# Mutating a minibinder against Cgl3084

The target is the UPF0301 protein Cgl3084/cg3414 from Corynebacterium glutamicum. Its binding site combines hydrophobic strand and helix residues with loops rich in polar groups.

Target sequence: MERNEVAPGMLLVAAPDMASEDFERSIVLIIEHSPATTFGVNISSRSDVAVANVLPEWVDLTSKPQALYIGGPLSQQAVVGLGVTKPGVDIENSTSFNKLANRLVHVDLRSAPEDVADDLEGMRFFAGYAEWAPGQLNEEIEQGDWFVTPALPSDIIAPGRVDIWGDVMRRQAMPLPLYSTFPSDPSDN

Starting minibinder, 66 residues: MFGLELDEPGLLVLMKSFFRRKIDAESATSPGSDDERWEKLLKQFRKVFPDASDELIKAFQKFFNR

The predicted pose of the binder on its target:
């Protein structure tokens, strides 16, 4: 039995029994994967900060609800921009985009928003990130902490996302969809 | 290049958002000296903003003392 390989543009899907407070019911998009380290951004943790209050020039490109997300425990003073390009954009020769997979990109926020606006279907913004030491992520996967699945554009830019983890679990093979009805907070039901 | 560090106005917005509830909770549950509460909160603050400027730390202290 082979599993999906860890690579940029893949999601780490927290197992239903994940015990970590930082990663319980989380979905982490892999941005970089090398022998030295793996960087990822938790795409499922919305903050109460509006993008308009921290990156006002970028708000018009931001998928609703246009909130800042918490991408991980490291370097929360820094913001990572993730986007989906329109079909046909030349990502490989762009100075503003680093390709993750297909049309999913890491956007260089030092770019002027007007220089990239016509190339993008949407974006989201994430304060901070997560990092795994060499071998650490593979150990966690072997222990059953994470499933690996390709990201879809809707995972990043679909408007009105409330329960990203549940949505991703619903598209997995059985029995994983059955867990998508479990509340993240027992009092929620 | 991995992420864009926010300018000082943006960092103030994050600081107020991330720490408002923590400051209020410390005031409600820790009637001890302000110095002890400040040092506890400053330790948490440095974990979130490890490269914070002196100006940002002064702004945090003003926010704590509000």

The binder's N-terminal loop runs along target Q77 and V79, its first helix lies against target D48, V49 and I70, and the end of its second helix meets target Q76. Every structure here is a model, so read each effect on binding as a prediction.

Mutations always refer to the binder. Each mutant is compared with the parent sequence, the best design up to that point.

## F18Y and D51K

With F18Y and D51K, predicted affinity increases. In the first helix, tyrosine keeps the phenylalanine's contacts with target I70 and Q76 while adding a hydroxyl suited to polar surroundings. Loop position 51 only grazes target Q77, whether acidic or basic. Elsewhere, binder V48 gains backbone hydrogen bonds with target S75 and Q76. The mutations cannot be credited separately, and both enter the parent sequence.

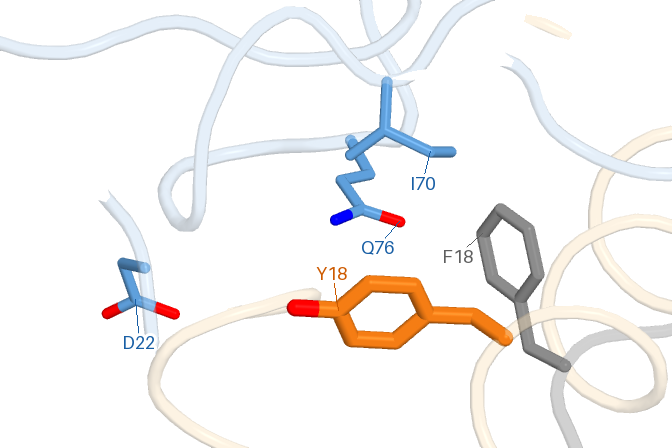
F18Y near target D22, I70 and Q76, with the old side chain gray, the new one orange and target residues blue. Only one of the repeated predictions is pictured each time, with dashes for its possible hydrogen bonds; the text goes by what most predictions agree on, which may be fewer bonds.

## G3A and F49Y

The G3A and F49Y mutant is a poorer predicted binder. Alanine in the N-terminal loop brushes target A78 as well as V79, and loop residue 49 rests against target Q76 with either ring. Binder F2 shifts away from target Y129. Losing glycine's flexibility might disturb the loop, but F49Y could equally be responsible. Neither is kept.

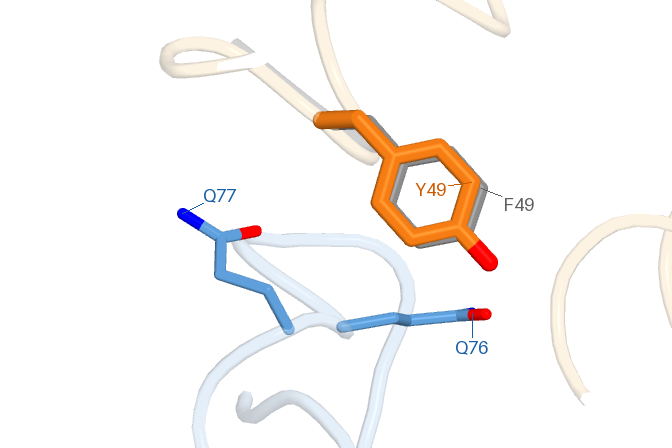
F49Y beside target Q76 and Q77.

## Y18W

On its own, Y18W is computed to be strongly unfavorable. Tyrosine lies against target I70 and Q76, whereas tryptophan loses I70 and scarcely reaches Q76. Since phenylalanine also makes both contacts, the likely problem is that the larger double ring cannot sit where a single ring does. Y18 stays.

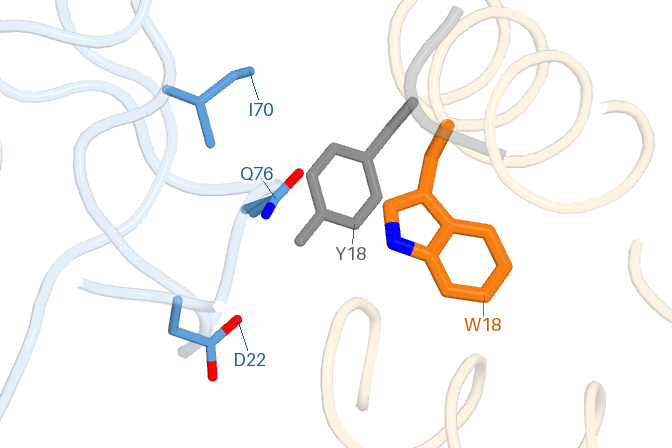
Y18W with target D22, I70 and Q76.

## M1N and L6Y

Predicted affinity decreases sharply with M1N and L6Y. In the parent sequence, M1 contacts target F97, N98, H106 and D108, while L6 touches target V79 and forms a backbone hydrogen bond with Q77. The mutant cannot be placed reliably, so its contacts are unknown. Tyrosine may be too bulky or polar for the leucine's place, though M1N also removes a hydrophobic side chain. The pair is discarded.

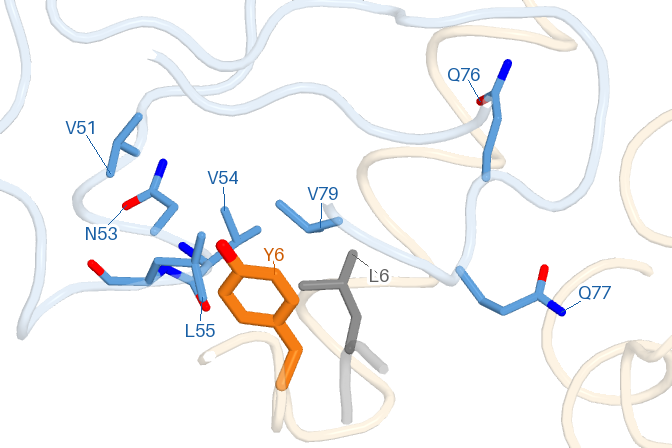
L6Y overlaid on the parent sequence's pose, near target V54, L55, Q77 and V79.

## F2E and L14K

Combining F2E with L14K gives a much poorer predicted binder. F2 ordinarily nestles among target F39, V80 and Y129, and L14 in the first helix leans on target Q76. Again, no dependable binding geometry emerges. Both mutations put charges in place of hydrophobic interface residues, and the cost of stripping water from either could explain the result. The parent sequence stands.

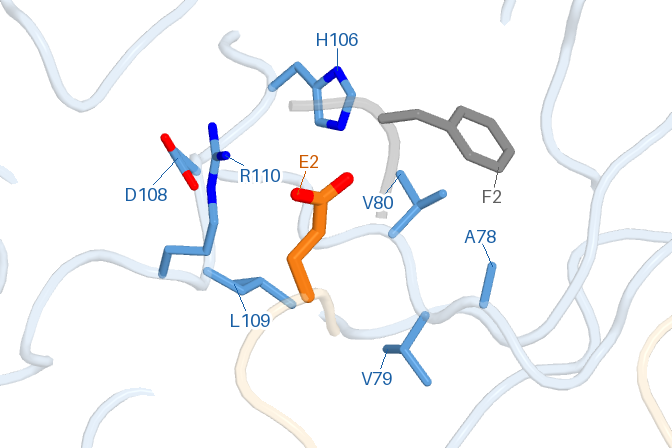
F2E superimposed on the parent sequence's pose, with target A78, V80 and H106.

## E26A and V48S

The mutant carrying E26A and V48S ranks higher. Position 26, in the first helix, has no lasting contact with the target before or after. At the end of the second helix, serine preserves valine's backbone hydrogen bonds with target S75 and Q76 and adds bonds to the backbone of P73, through both its own backbone and its hydroxyl.

A small polar side chain plausibly suits this exposed stretch of target backbone. Alanine may also stabilize its helix, however, so the credit remains shared. Both mutations are carried forward.

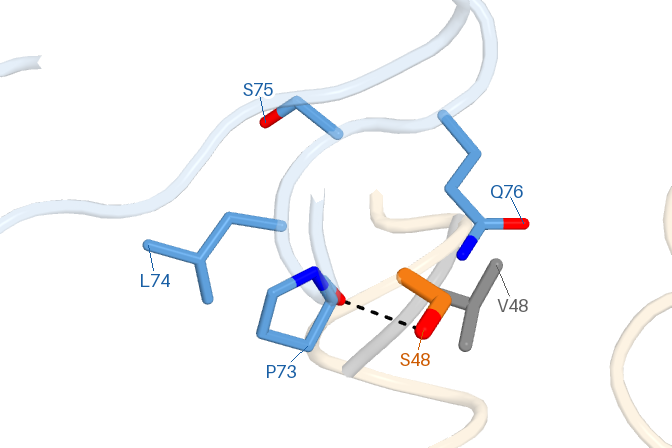
V48S alongside target P73, L74, S75 and Q76.

## L6H

L6H alone causes a large decrease in predicted affinity. Leucine fits against target V54, L68 and V79, with its backbone bonded to Q77. Histidine holds no consistent contact, and the binder adopts a different pose. This suggests that L6 is an anchor whose hydrophobic patch accommodates a polar ring poorly. Leucine is retained.

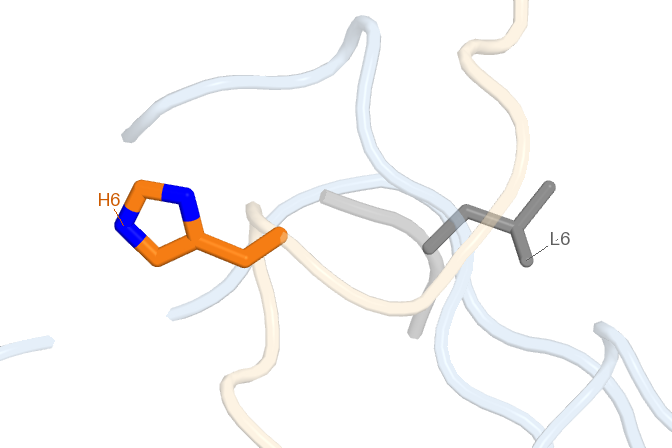
L6H with the old binder laid onto the new pose and no target residue near enough to draw.

## F2L and S48T

Together, F2L and S48T are computed to be very unfavorable. Leucine still reaches target F39 and Y129 but gives up the phenylalanine's packing against A78, V80 and H106. Threonine preserves serine's hydrogen bond to the backbone of target P73, while binder S17 loses its hold on target D48. Less complete filling at position 2 is a reasonable explanation, although threonine's extra methyl may matter too. Both are dropped.

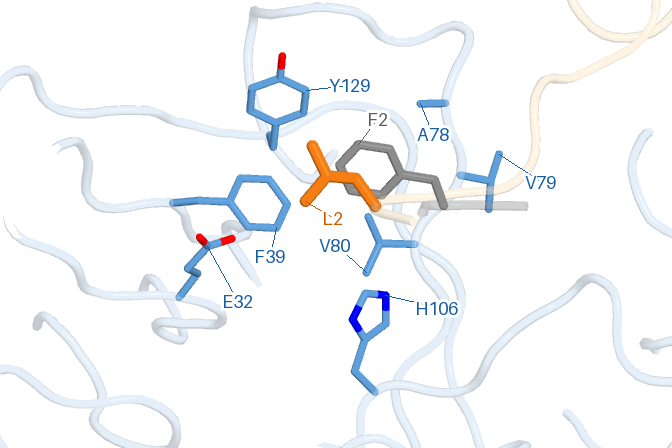
F2L among target F39, A78, V80, H106 and Y129.

## M1Q and A59G

M1Q with A59G ranks lower. The terminal methionine makes only glancing contact with target H106, and glutamine makes none that persists. Position 59, in the third helix, stays off the interface. These local contacts explain little, but glycine tends to destabilize helices, and binder L6 and L14 lose contact with target L68 and Q76, respectively. The parent sequence is unchanged.

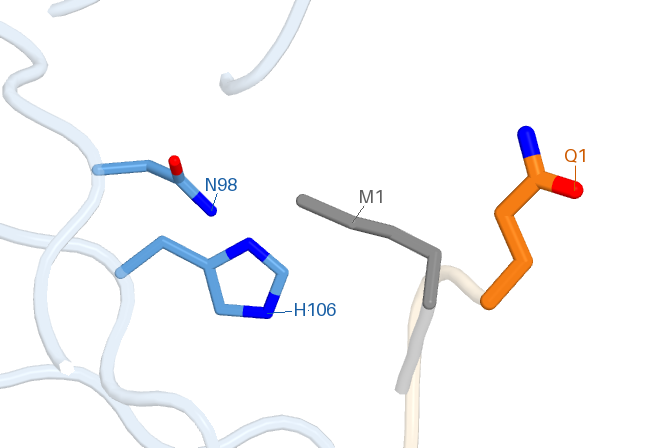
M1Q near target N98 and H106.

## F2H and L6F

Introducing F2H and L6F makes a far poorer predicted binder. Histidine retains target F39 and Y129 and hydrogen-bonds to E131, but lets go of A78, V80 and H106. Phenylalanine at position 6 keeps leucine's partners and also presses against target L55, Q77 and A78. Touching more residues need not mean fitting better: the ring may crowd this patch, or the loss at position 2 may dominate. Neither mutation is adopted.

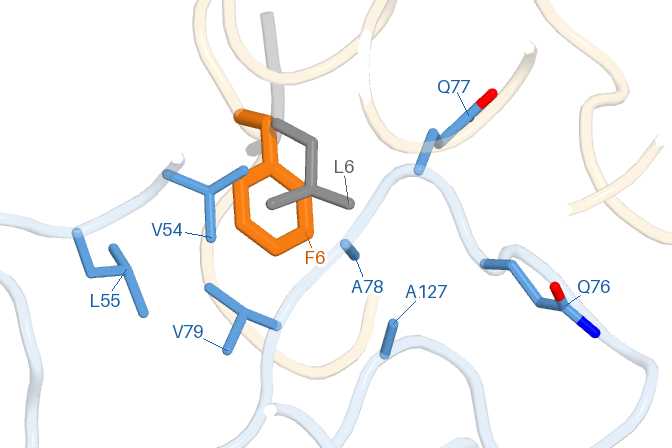
L6F with target V54, L55, Q77, A78 and V79.

## K47Q and P50L

For K47Q and P50L, predicted affinity decreases greatly. K47, in the second helix, lies against target L74 and shares a backbone hydrogen bond with S75; glutamine merely skims P73. P50, in the following loop, rests on target S75; leucine only brushes Q77. Proline's rigidity may help present the neighboring backbone to this target loop, but its role cannot be separated from the lysine's. K47 and P50 remain.

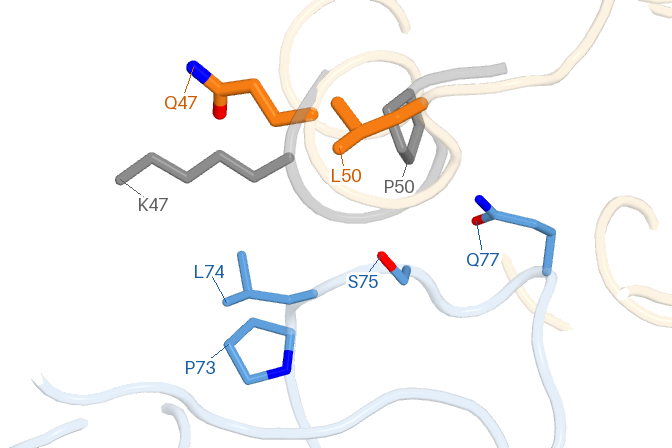
K47Q and P50L beside target P73, L74, S75 and Q77.

## F64Y

The single mutant F64Y is a better predicted binder. Neither ring at this third-helix position makes sustained contact with the target, and binder R21 actually loses hydrogen bonds to target S45 and R46. The contacts do not explain the gain, which might arise within the binder's own fold. F64Y joins the parent sequence.

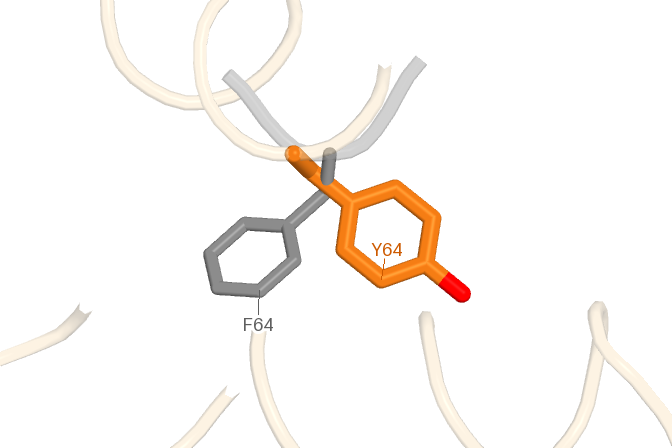
F64Y, with no target residue close enough to appear.

## F2W and Y18W

Pairing F2W with Y18W is computed to be highly unfavorable. Tryptophan at position 2 leaves target F39, A78, V80 and Y129 for I31, E32 and H106. In the current parent sequence, Y18 hydrogen-bonds to target D22 and contacts I70, P73 and Q76; tryptophan keeps just a faint touch on Q76. Because Y18W is already very unfavorable alone, the effect of F2W is uncertain. Both are set aside.

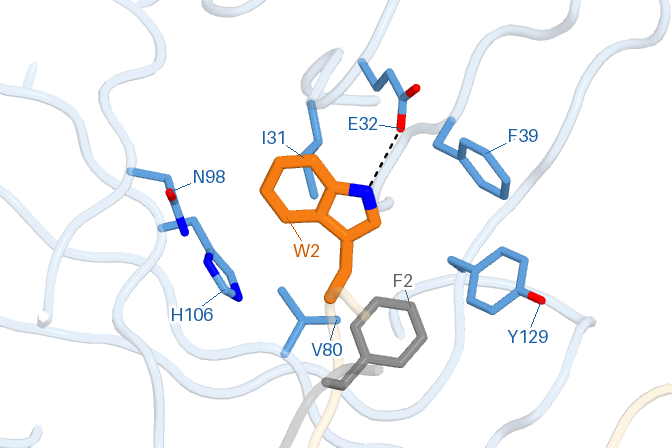
F2W near target I31, E32, F39, H106 and Y129.

## F2L and Y18W

The F2L and Y18W mutant ranks far lower. Leucine keeps target F39 and Y129 and picks up E32 and H106, but misses A78 and V80. W18 again forfeits the hydrogen bond to target D22 and most of tyrosine's packing, and the pose shifts. Y18W could account for the decline without any contribution from F2L. The parent sequence keeps F2 and Y18.

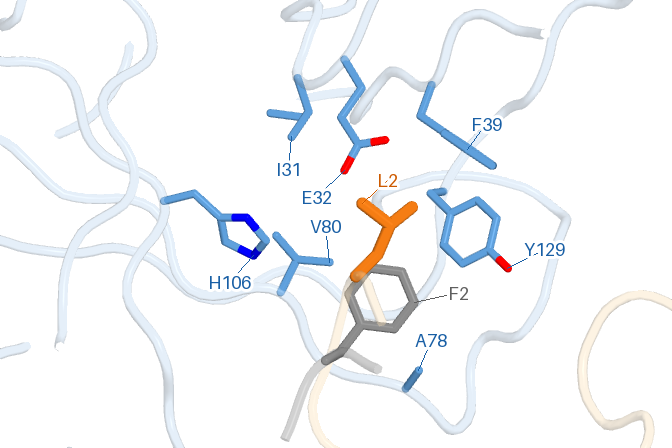
F2L with target E32, F39, A78, V80 and Y129.

## G3A and L11T

Predicted affinity decreases with G3A and L11T. Glycine lightly touches target L109 and R110, whereas alanine settles against A78, and binder F2 loses target F39, A78 and V80. Position 11, in the first helix, contacts target Q77 either way. Both G3A mutants rearrange F2, hinting that glycine helps seat its neighbor, although neither isolates the mutation. This pair is not kept.

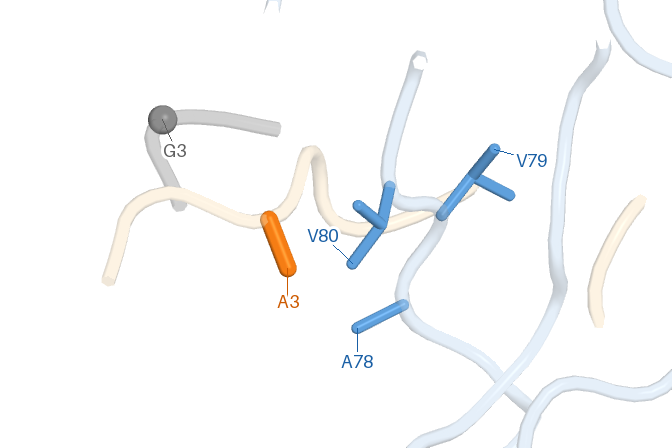
G3A with the old binder laid onto the new pose, near target A78, V79 and V80.

## L4Y

L4Y leaves predicted affinity essentially unchanged. In the N-terminal loop, tyrosine maintains leucine's contacts with target L55 and L109 and its backbone hydrogen bond with V79. It adds packing against target V79 and a hydrogen bond to the backbone of V54. There seems to be room for the ring, but the cost of desolvating its hydroxyl may offset the new interactions. L4 stays.

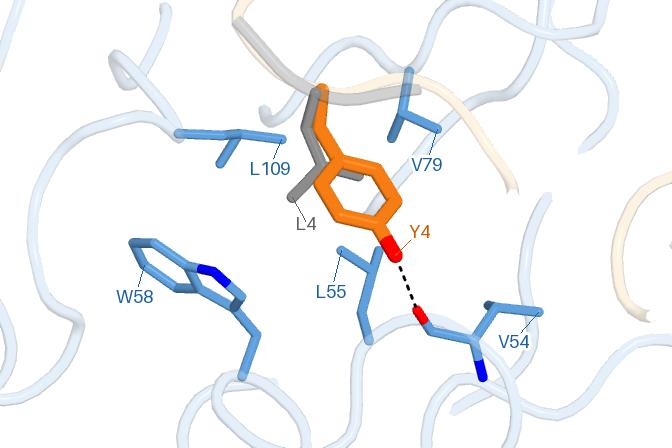
L4Y among target V54, L55, W58, V79 and L109.

## What the target wants from a binder

The best design carries F18Y, E26A, V48S, D51K and F64Y and is a far better predicted binder than the starting design, with a confidently modeled interface.

Final sequence: MFGLELDEPGLLVLMKSYFRRKIDAASATSPGSDDERWEKLLKQFRKSFPKASDELIKAFQKFYNR

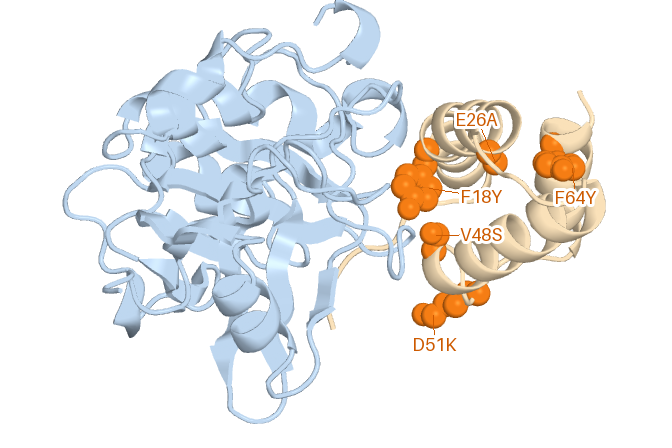
The final complex, with the target pale blue, the binder pale orange and side chains that differ from the start as orange spheres.

The predictions favor hydrophobic anchors along the binder's N-terminal loop, whose backbone pairs with target Q77 and V79. Leucine suits position 6, against target V54, L68 and V79, while position 4 accepts leucine or tyrosine. Phenylalanine appears to suit position 2, among target F39, A78, V80 and Y129, although it is never mutated alone.

In the first helix, the favored design places hydrophobic L14 against target V49, I70 and A127, and a single aromatic ring at position 18, where tyrosine can hydrogen-bond to target D22. Binder S17 hydrogen-bonds to target D48, and binder K22 forms salt bridges with target E21 and D22, though neither position is tested.

Binder K47, S48 and P50 follow the target loop from P73 to Q76, with the small serine offering a hydroxyl to its backbone. Away from the interface, the predictions prefer tyrosine to phenylalanine at position 64.

They argue most clearly against histidine at position 6 and tryptophan at position 18. With less certainty, because the evidence comes from paired mutations, they also discourage charges at positions 2 and 14, larger rings in place of L6, and replacing G3, K47 or P50.